Editing a helical minibinder against a Geotoga petraea coiled-coil protein

The surface covered by the binder was a long strip running down the helices of the t-SNARE coiled-coil homology domain-containing protein from Geotoga petraea, where leucines, isoleucines and valines alternate with polar side chains. The binder, 83 residues long, laid two helices joined by a loop along this strip. All structures and binding outcomes here were computed, and none was measured.

Target sequence, possibly one domain of the protein: MKITNLNTSTEDMTAVSEEQSAGIQEINSNIEDISKNIENISAQLKEGSTLVNAQAQASQQVSASAEELSASAESLNELVKKFKTK

Starting binder sequence: SEEELLKEILKVDKKNAKQLKTIKSAAKEIKKLAEEQIEEIPEVADNAKAIIKNADNIIDIAEASIKRIDKHAKKIEELLASS

Structure prediction before any mutation:
């Protein structure tokens, strides 16, 4: 029972790590699209707008969090590798 | 040790869930601002609608990922409690 649960938990950890990597890539793609659309909106306006600046700040926060999440996902992969090689 | 590795993985799970909640909150703000753009600046409505679609995608991905991380963290906590 405990050995079977440990093997299942290792497979779950690998699956979560792979899903996190895929999810991060999709989030990054959506951020790139948002950034392009924010640039287009900025070009359509005669003057800068508080809304454009707020969206840019929020987009930068998503990007920074995604970078930290990407680094953390790499750490998770390394931890899972150490667990599997024991 | 296996126990130490499980505890480290649990720490990473909690950090990742926190980062995903931050991403979700920021995407909701981006969506709210885009909804205001549609109402106030009709010229940019098409671009603002595209932003909303991308923000909704980010929100959906973050929610699903948080759910999976929470389930995974629970399993690790059960393993630690049974050892």
């Amino acid at each position: 029972m405990k050995i079977t649960n440990l093997n299942t938990s290792t497979e779950d950890m690998t699956a979560v790590s792979e899903e996190q990597s895929a999810g991060i890539q999709e989030i990054n793609s959506n951020i790139e699209d948002i950034s392009k659309n924010i640039e287009n909106i900025s070009a359509q306006l005669k003057e800068g707008s508080t809304l454009v600046n707020a969206q840019a700040q929020a987009s930068q926060q998503v990007s920074a969090s995604a970078e930290e999440l990407s680094a953390s996902a790499e750490s998770l992969n390394e931890l899972v590798k150490k667990f599997k090689t024991k | 040790s296996e126990e130490e590795l499980l505890k480290e993985i649990l720490k990473v799970d909690k950090k990742n869930a926190k980062q995903l909640k931050t991403i979700k909150s920021a995407a909701k703000e981006i969506k709210k601002l885009a909804e205001e753009q549609i109402e106030e600046i009709p010229e940019v409505a098409d671009n603002a609608k595209a932003i909303i679609k991308n923000a909704d995608n980010i929100i959906d991905i973050a929610e699903a990922s948080i759910k999976r991380i929470d389930k995974h963290a629970k399993k690790i906590e059960e393993l630690l409690a049974s050892s």

In each round, a script edited the best binder so far, called the parent sequence, and the variant was compared with it. Edits always refer to binder positions.

Round 1 combined L5F, N16D and S65A, which left predicted binding basically as it was. In the parent sequence, binder Leu5 lay against target Lys82 and Phe83, and binder Asn16 hydrogen-bonded to target Gln20 and Ser72. The binder's Ser65 only grazed target Gln20. The variant could not be placed on the target reliably, so its contacts offered no explanation, and the edits were dropped.

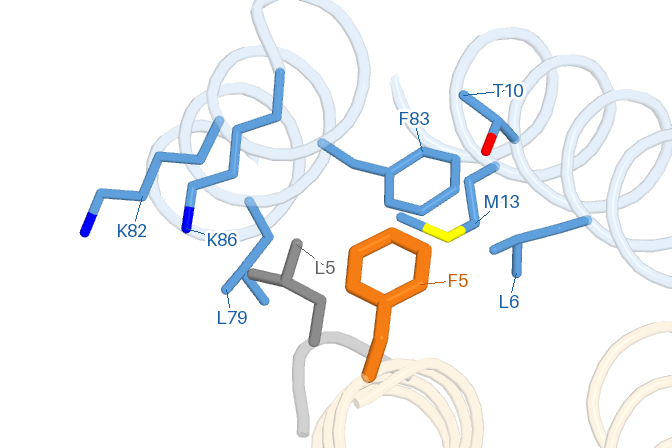
L5F near target Leu79, Lys82 and Phe83, with the old side chain in gray, the new one in orange and target residues in blue. Only one of the repeated predictions is pictured each time, with dashes for its possible hydrogen bonds; the text counts only contacts that most of the models share.

Round 2 introduced E43T, A50S and A55M, and the predicted effect was unfavorable for binding. The original residues, one in the loop and two in the second helix, had only brushed target Gln44, Asn37 and Ile34, respectively. With no dependable model of the new complex, the cause remained unclear.

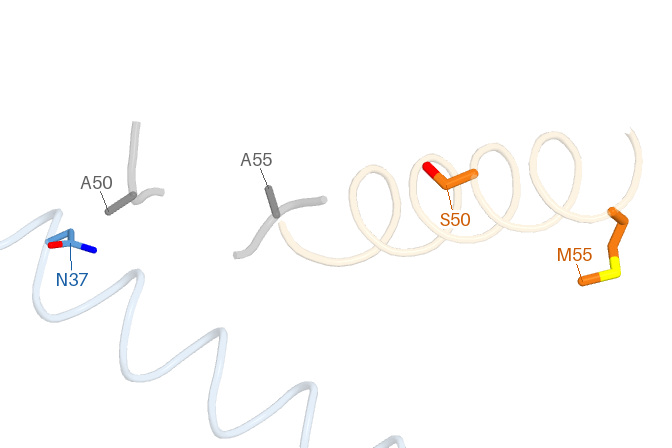
A55M and A50S near target Asn37, with the variant laid onto the earlier design's pose.

Round 3 paired A34E with Q37M, and modelled binding deteriorated. Near the end of the first helix, binder Ala34 sat at the fringe of target Gln55, while binder Gln37 hydrogen-bonded to that glutamine and touched target Leu51. Methionine is a poor substitute in such a bond, but the variant's placement was too uncertain to confirm this reading.

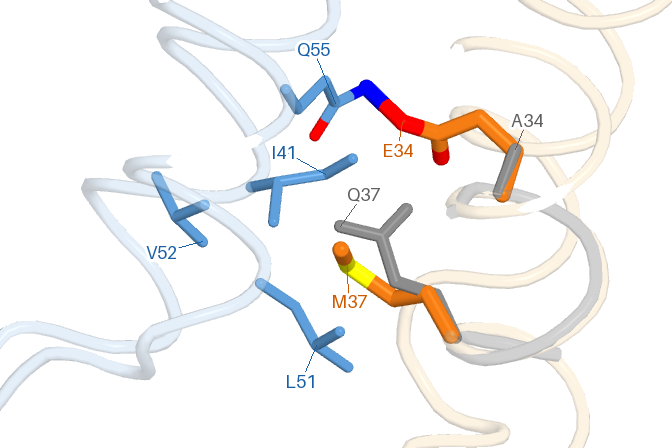
Q37M and A34E with target Ile41, Leu51, Val52 and Gln55.

Round 4 made S1R, L20R and E43Q, and the predicted interaction was weaker than that of the parent sequence. Binder Ser1 and Glu43 had been peripheral, whereas binder Leu20 rested on target Leu69. Putting a charge into that nonpolar contact may have been costly, though again no trustworthy arrangement emerged.

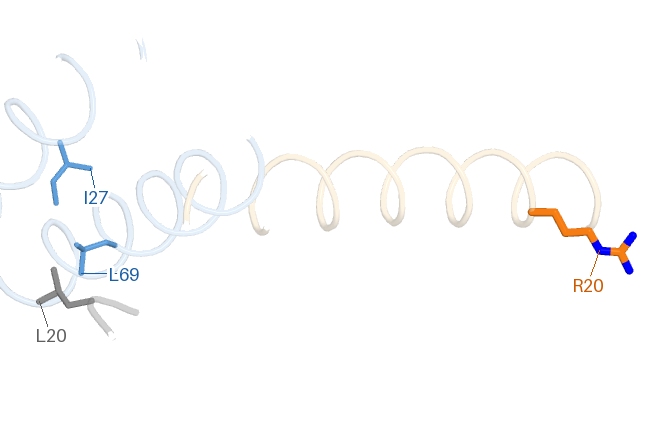
L20R near target Ile27 and Leu69, with the variant laid onto the earlier design's pose.

Round 5 tested N16S, E43A and R68E, and the parent sequence was predicted to remain the better binder. The edits shortened the binder's hydrogen-bonding Asn16 and reversed the charge of its Arg68, which had formed a salt bridge with target Glu19. Repulsion between the two glutamates was a plausible cause, but the variant's position on the target was unresolved.

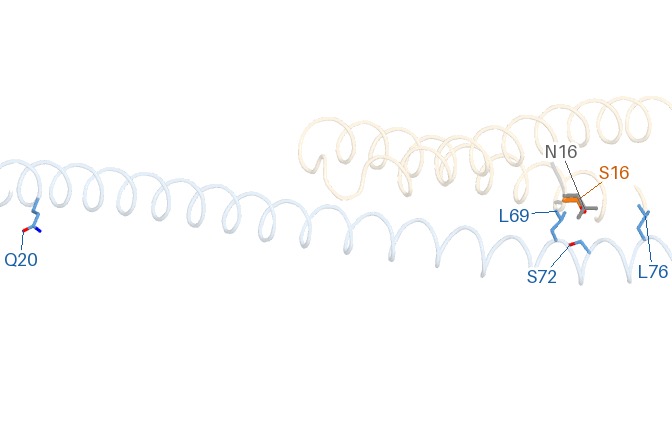
N16S with target Gln20, Leu69, Ser72 and Leu76.

Round 6 brought in Q37E, S65L and H72S, which greatly boosted predicted binding. Where binder Ser65 had hardly reached target Gln20, leucine lay across target Glu19, Gln20 and Gly23. Glycine leaves a hollow on a helix, and a larger nonpolar side chain may have filled it. Binder Ser72 kept only target Val16 of the histidine's partners, giving up target Asp12 and Met13. Binder Glu37 stayed on target Leu51 without the hydrogen bond to target Gln55, although that bond reappeared in later models. No edit could be credited alone, and all three entered the parent sequence.

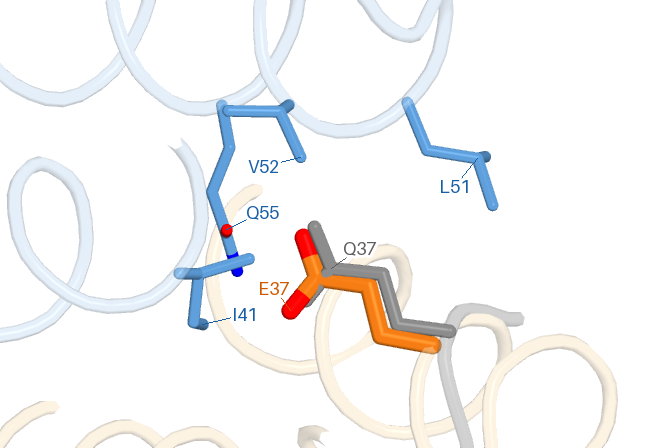
Q37E with target Ile41, Leu51, Val52 and Gln55.

Round 7 combined E2K and Q19I, and the predicted effect on binding was strongly favorable. Binder Gln19 had hydrogen-bonded to target Glu68 and touched target Leu69. Isoleucine gave up the bond but fitted against target Ser65, Glu68 and Leu69, suggesting that nonpolar coverage mattered more here. At the binder's tip, Lys2 kept the contact with target Phe83, added a hydrogen bond to its backbone and reached target Lys86. Both edits were carried forward.

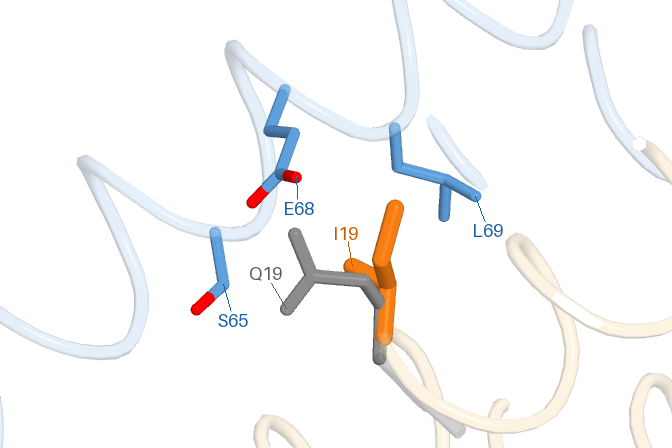
Q19I with target Ser65, Glu68 and Leu69.

Round 8 paired V12M with E40K, and this variant's modelled binding deteriorated sharply. Binder Met12 retained the valine's contact with target Leu76 and extended to target Ser72, while binder Lys40 largely withdrew from target Leu51, which the glutamate had touched. The longer methionine may have crowded the interface, but these modest changes did not explain so large a loss.

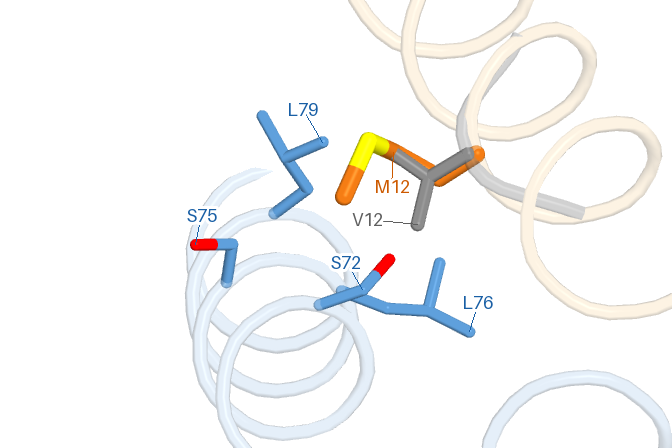
V12M with target Ser72, Ser75, Leu76 and Leu79.

Round 9 made D13H, A50K and D60S, and the predicted interaction became stronger than that of the parent sequence. Binder Asp13 had only skimmed target Gln20 and Leu76, whereas histidine settled against target Val16 and Leu76. A largely uncharged ring probably suited those nonpolar neighbors better than a carboxylate. Binder Lys50 lay along target Asn37, which the alanine had scarcely reached, and binder position 60 had no consistent partner before or after. The three edits joined the parent sequence together.

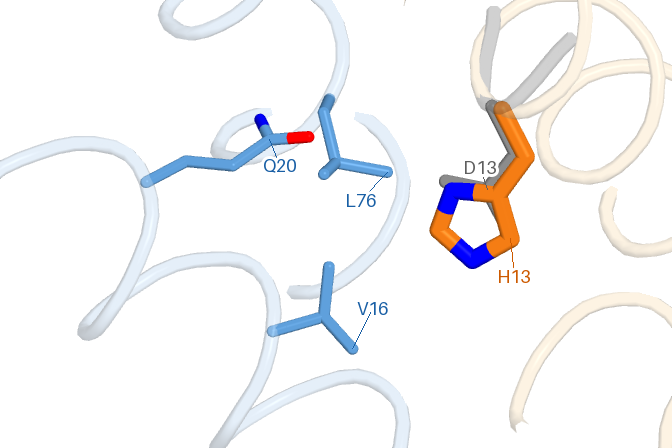
D13H with target Val16, Gln20 and Leu76.

Round 10 tested L6M, E36F and I51Y, and the parent sequence was predicted to be much the better binder. Binder Ile51 had nestled among target Ile34, Asn37 and Ile38. Tyrosine lost target Ile38, reached target Ile41 and hydrogen-bonded to target Gln55, perhaps because the ring did not fit the original niche. Binder Met6 kept target Phe83 but lost target Met13, and binder Phe36 touched target Leu51 as the glutamate had.

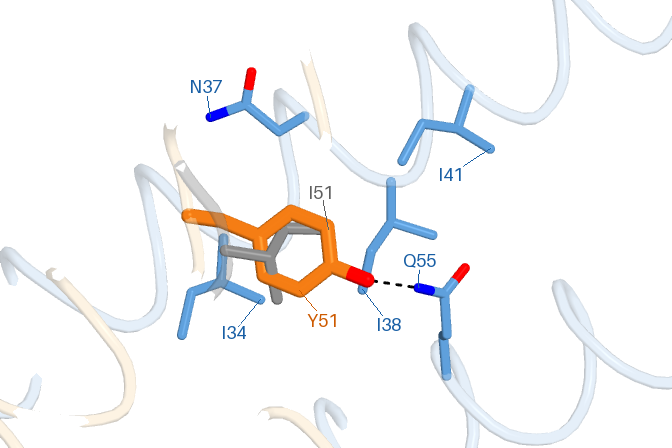
I51Y with target Ile34, Asn37, Ile38, Ile41 and Gln55.

Round 11 introduced I30W, L33T and I58Y, which greatly reduced predicted binding. Binder Ile30 had sat against target Ile34, Ala58 and Ser59, and binder Ile58 against target Ile27, Asn30 and Ile31. Both aromatic replacements reached target Val62 and hydrogen-bonded to the target's backbone, while binder Thr33 traded target Ala54 for Leu51. However, binder Ile51 came away from target Ile34 and Ile38, suggesting that the extra bulk disturbed the neighboring fit.

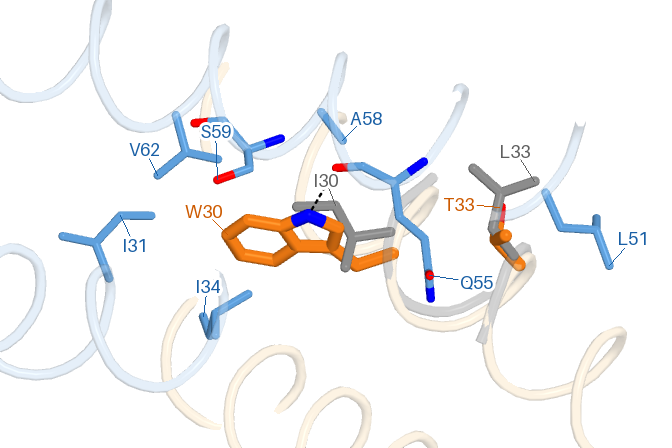
I30W and L33T with target Ile34, Leu51, Gln55, Ala58 and Val62.

Round 12 combined I9Q, I30F and I58V, with a strongly unfavorable predicted effect on binding. Binder Ile9 had occupied a nonpolar patch of target Met13, Leu76, Leu79 and Val80. Glutamine brought a polar group into it and lost target Val80. Binder Phe30 reached target Val62, but its backbone no longer bonded to target Gln55, and the smaller binder Val58 fell short of target Ile31. Any of these changes could have contributed.

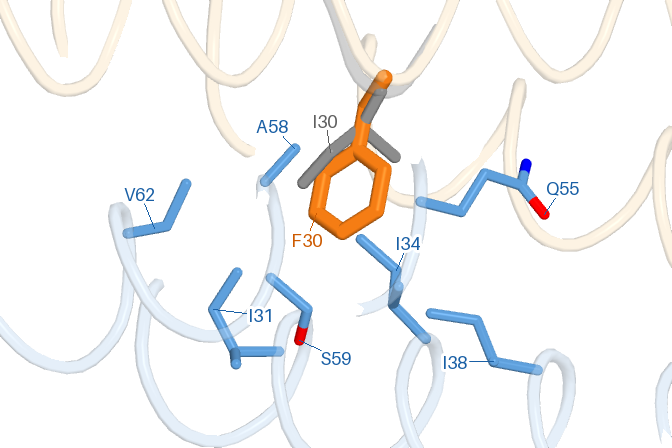
I30F with target Ile31, Ile34, Gln55, Ala58 and Val62.

Round 13 made I9S, I30W and I76M, and modelled binding to the target deteriorated severely. Binder Ser9 retained only target Met13, leaving the rest of the nonpolar patch. Binder Trp30 again spread farther than isoleucine, to target Ile31 and Val62, and binder Met76 kept its predecessor's contact with target Met13. As in round 12, a polar residue at binder position 9 came with an aromatic at 30, so their effects could not be separated.

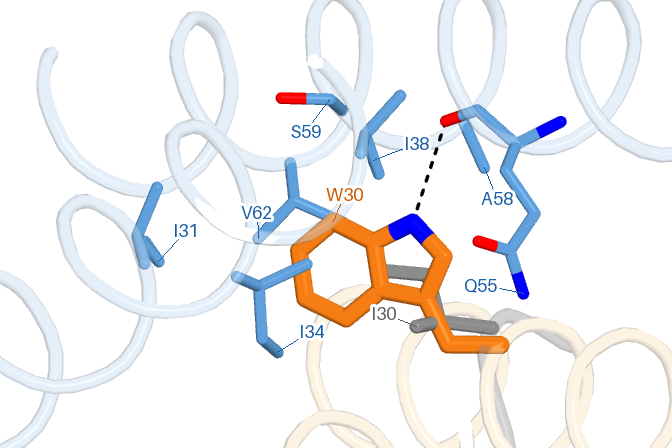
I30W with target Ile31, Ile34, Gln55, Ala58 and Val62.

Round 14 brought in E37Q, I41M and S72N, and the predicted interaction was far weaker than that of the parent sequence. Restoring binder Gln37 preserved the contacts with target Leu51 and Gln55. In the loop, binder Met41 moved closer to target Leu45 and Leu51, and binder Asn72 pressed against target Asp12 and Val16, which serine had only grazed. Nearby, binder His13 lost target Val16 and binder Lys75 lost target Asp12. Together with round 6, this hinted that binder position 72 was best kept small.

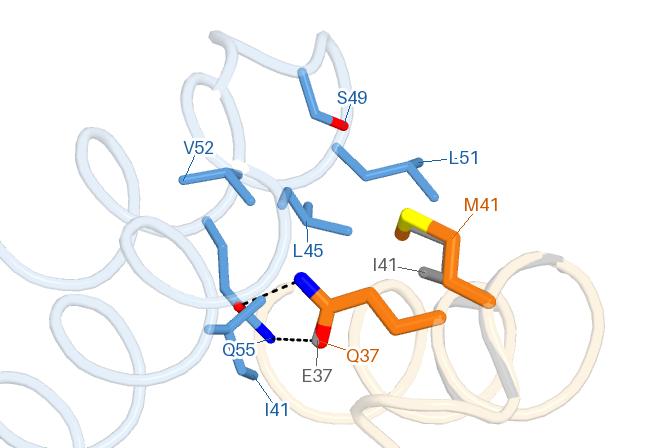
E37Q and I41M with target Leu45, Leu51 and Gln55.

Round 15 tested I19H, T22S and L33N, and the parent sequence was predicted to bind far better than the variant. Binder His19 hydrogen-bonded to target Glu68, as glutamine once had, but lost target Ser65. Binder Ser22 replaced the threonine's snug contact with target Gln61 with hydrogen bonds to target Gln61 and Ser65. Binder Asn33 shifted from target Ala54 toward Leu51. The new bonds apparently did not repay the lost nonpolar surface.

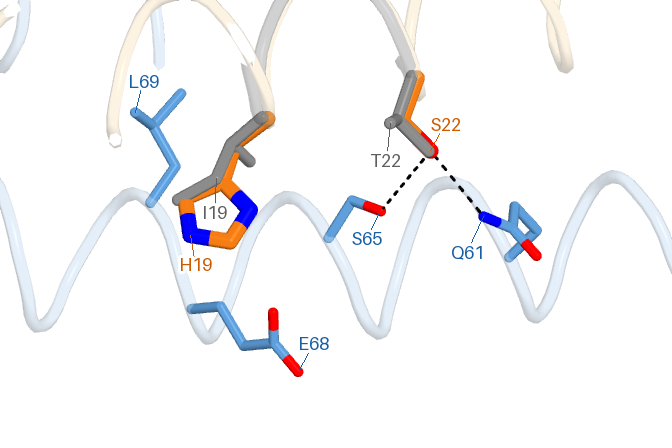
I19H and T22S with target Gln61, Ser65, Glu68 and Leu69.

Round 16 introduced E40I, V44T and A48G, which cut predicted binding substantially. In the loop, binder Val44 had rested against target Ile41, Gln44 and Leu45, and the similarly sized but more polar threonine kept only target Ile41. Binder positions 40 and 48 stayed marginal to the interface. A poorer nonpolar fit was a likely factor, and glycine may also have loosened the second helix.

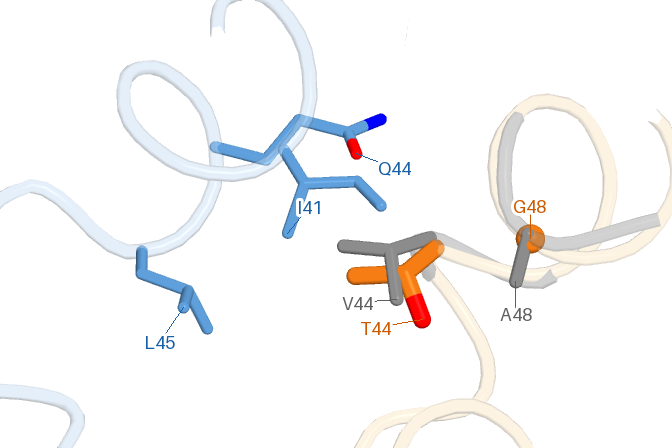
V44T and A48G with target Ile41, Gln44 and Leu45.

Round 17 combined I19Y, L33Q and N57D, and the predicted effect was highly unfavorable for binding. Binder Tyr19 touched target Glu68 and Leu69 but, like histidine, missed target Ser65. Binder Gln33 kept the leucine's partners, target Ala54 and Gln55, while presenting a more polar surface. Binder Asp57 lost the asparagine's hydrogen bond to target Asn30, possibly because aspartate lacks an amide donor.

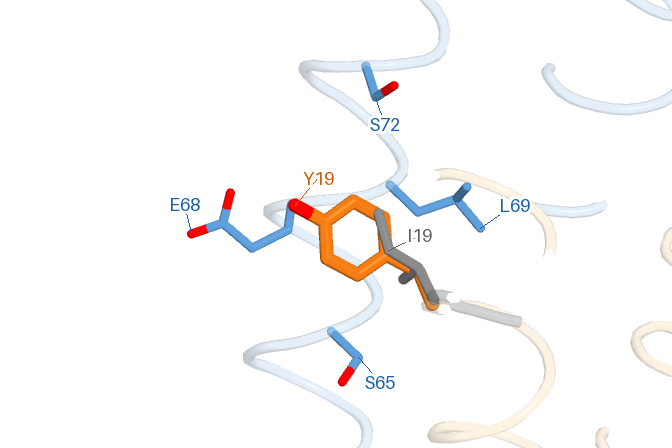
I19Y with target Ser65, Glu68, Leu69 and Ser72.

Round 18 paired K2D with E8Q, and modelled binding persisted roughly unchanged. Binder Asp2 stayed against target Phe83 and exchanged the lysine's hydrogen bonds to the target backbone for a salt bridge with target Lys86. Binder Gln8 touched target Leu79 as glutamate had. The tip seemed to tolerate either charge, indirectly pointing to Q19I as the more important edit of round 7. The parent sequence was kept.

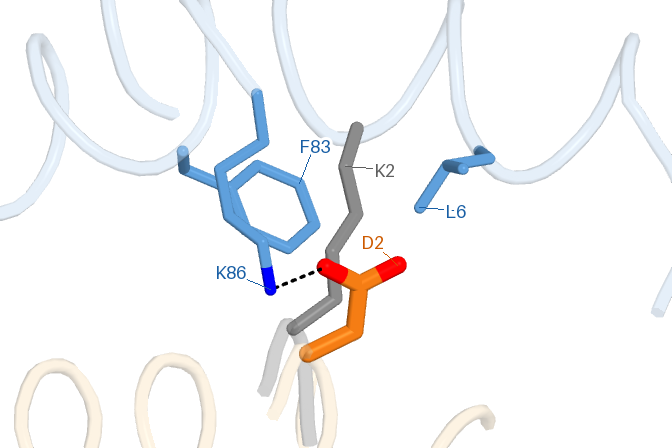
K2D with target Leu6, Phe83 and Lys86.

Round 19 made L6I, I19Y and I58D, and the predicted interaction was much weaker than that of the parent sequence. Binder Ile6 lost target Met13, and binder Tyr19 again missed target Ser65. Binder Asp58 placed a charge beside target Ile27 and no longer reached target Ile31. It hydrogen-bonded to target Asn30, but binder Asn54 and Asn57 both lost their bonds to that residue, suggesting that the aspartate disrupted the nonpolar and polar fit alike.

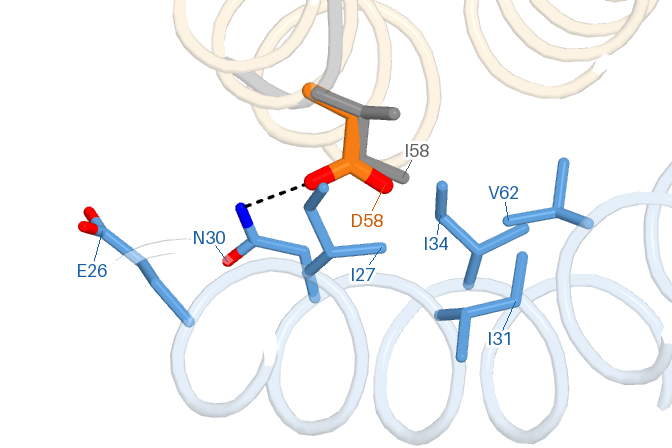
I58D with target Glu26, Ile27, Asn30, Ile31 and Ile34.

The best design overall came from round 9 and carried E2K, D13H, Q19I, Q37E, A50K, D60S, S65L and H72S. It was predicted to bind far better than the starting design, with a confidently modelled interface.

Final binder sequence: SKEELLKEILKVHKKNAKILKTIKSAAKEIKKLAEEEIEEIPEVADNAKKIIKNADNIISIAEALIKRIDKSAKKIEELLASS

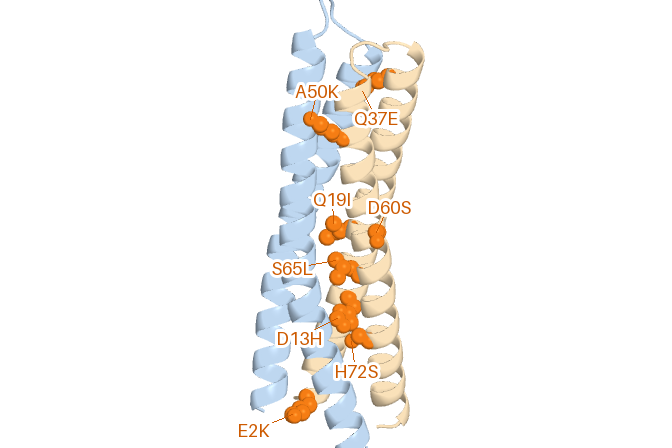
The whole final complex, with the target in pale blue, the binder in pale orange and the side chains that differ from the start as orange spheres.

Because edits always came in groups, the preferences of single positions remained inferences. The predictions favored medium-sized aliphatic side chains along both binder helices. In the first, these were Leu6 against target Met13 and Phe83, Ile9 in the patch around target Leu76, Ile19 and Leu20 against target Leu69, and Ile30 and Leu33 along target Ala54 to Ser59. Binder Val44 covered target Ile41 and Leu45 from the loop. In the second helix, Ile51 met target Ile34 and Ile38, Ile58 met target Ile27 and Ile31, and Leu65 lay over target Glu19 and Gln20.

The favored designs also kept polar partners where the target offered them, with binder Asn54 and Asn57 at target Asn30 and binder Arg68 at target Glu19. They had histidine at binder position 13 and a small residue at 72, while the charge at 2 appeared to matter little. The predictions disfavored variants with aromatic rings at binder positions 19, 30, 51 or 58, or with polar side chains at 9, 20, 33, 44 or 58, even when these added contacts or hydrogen bonds.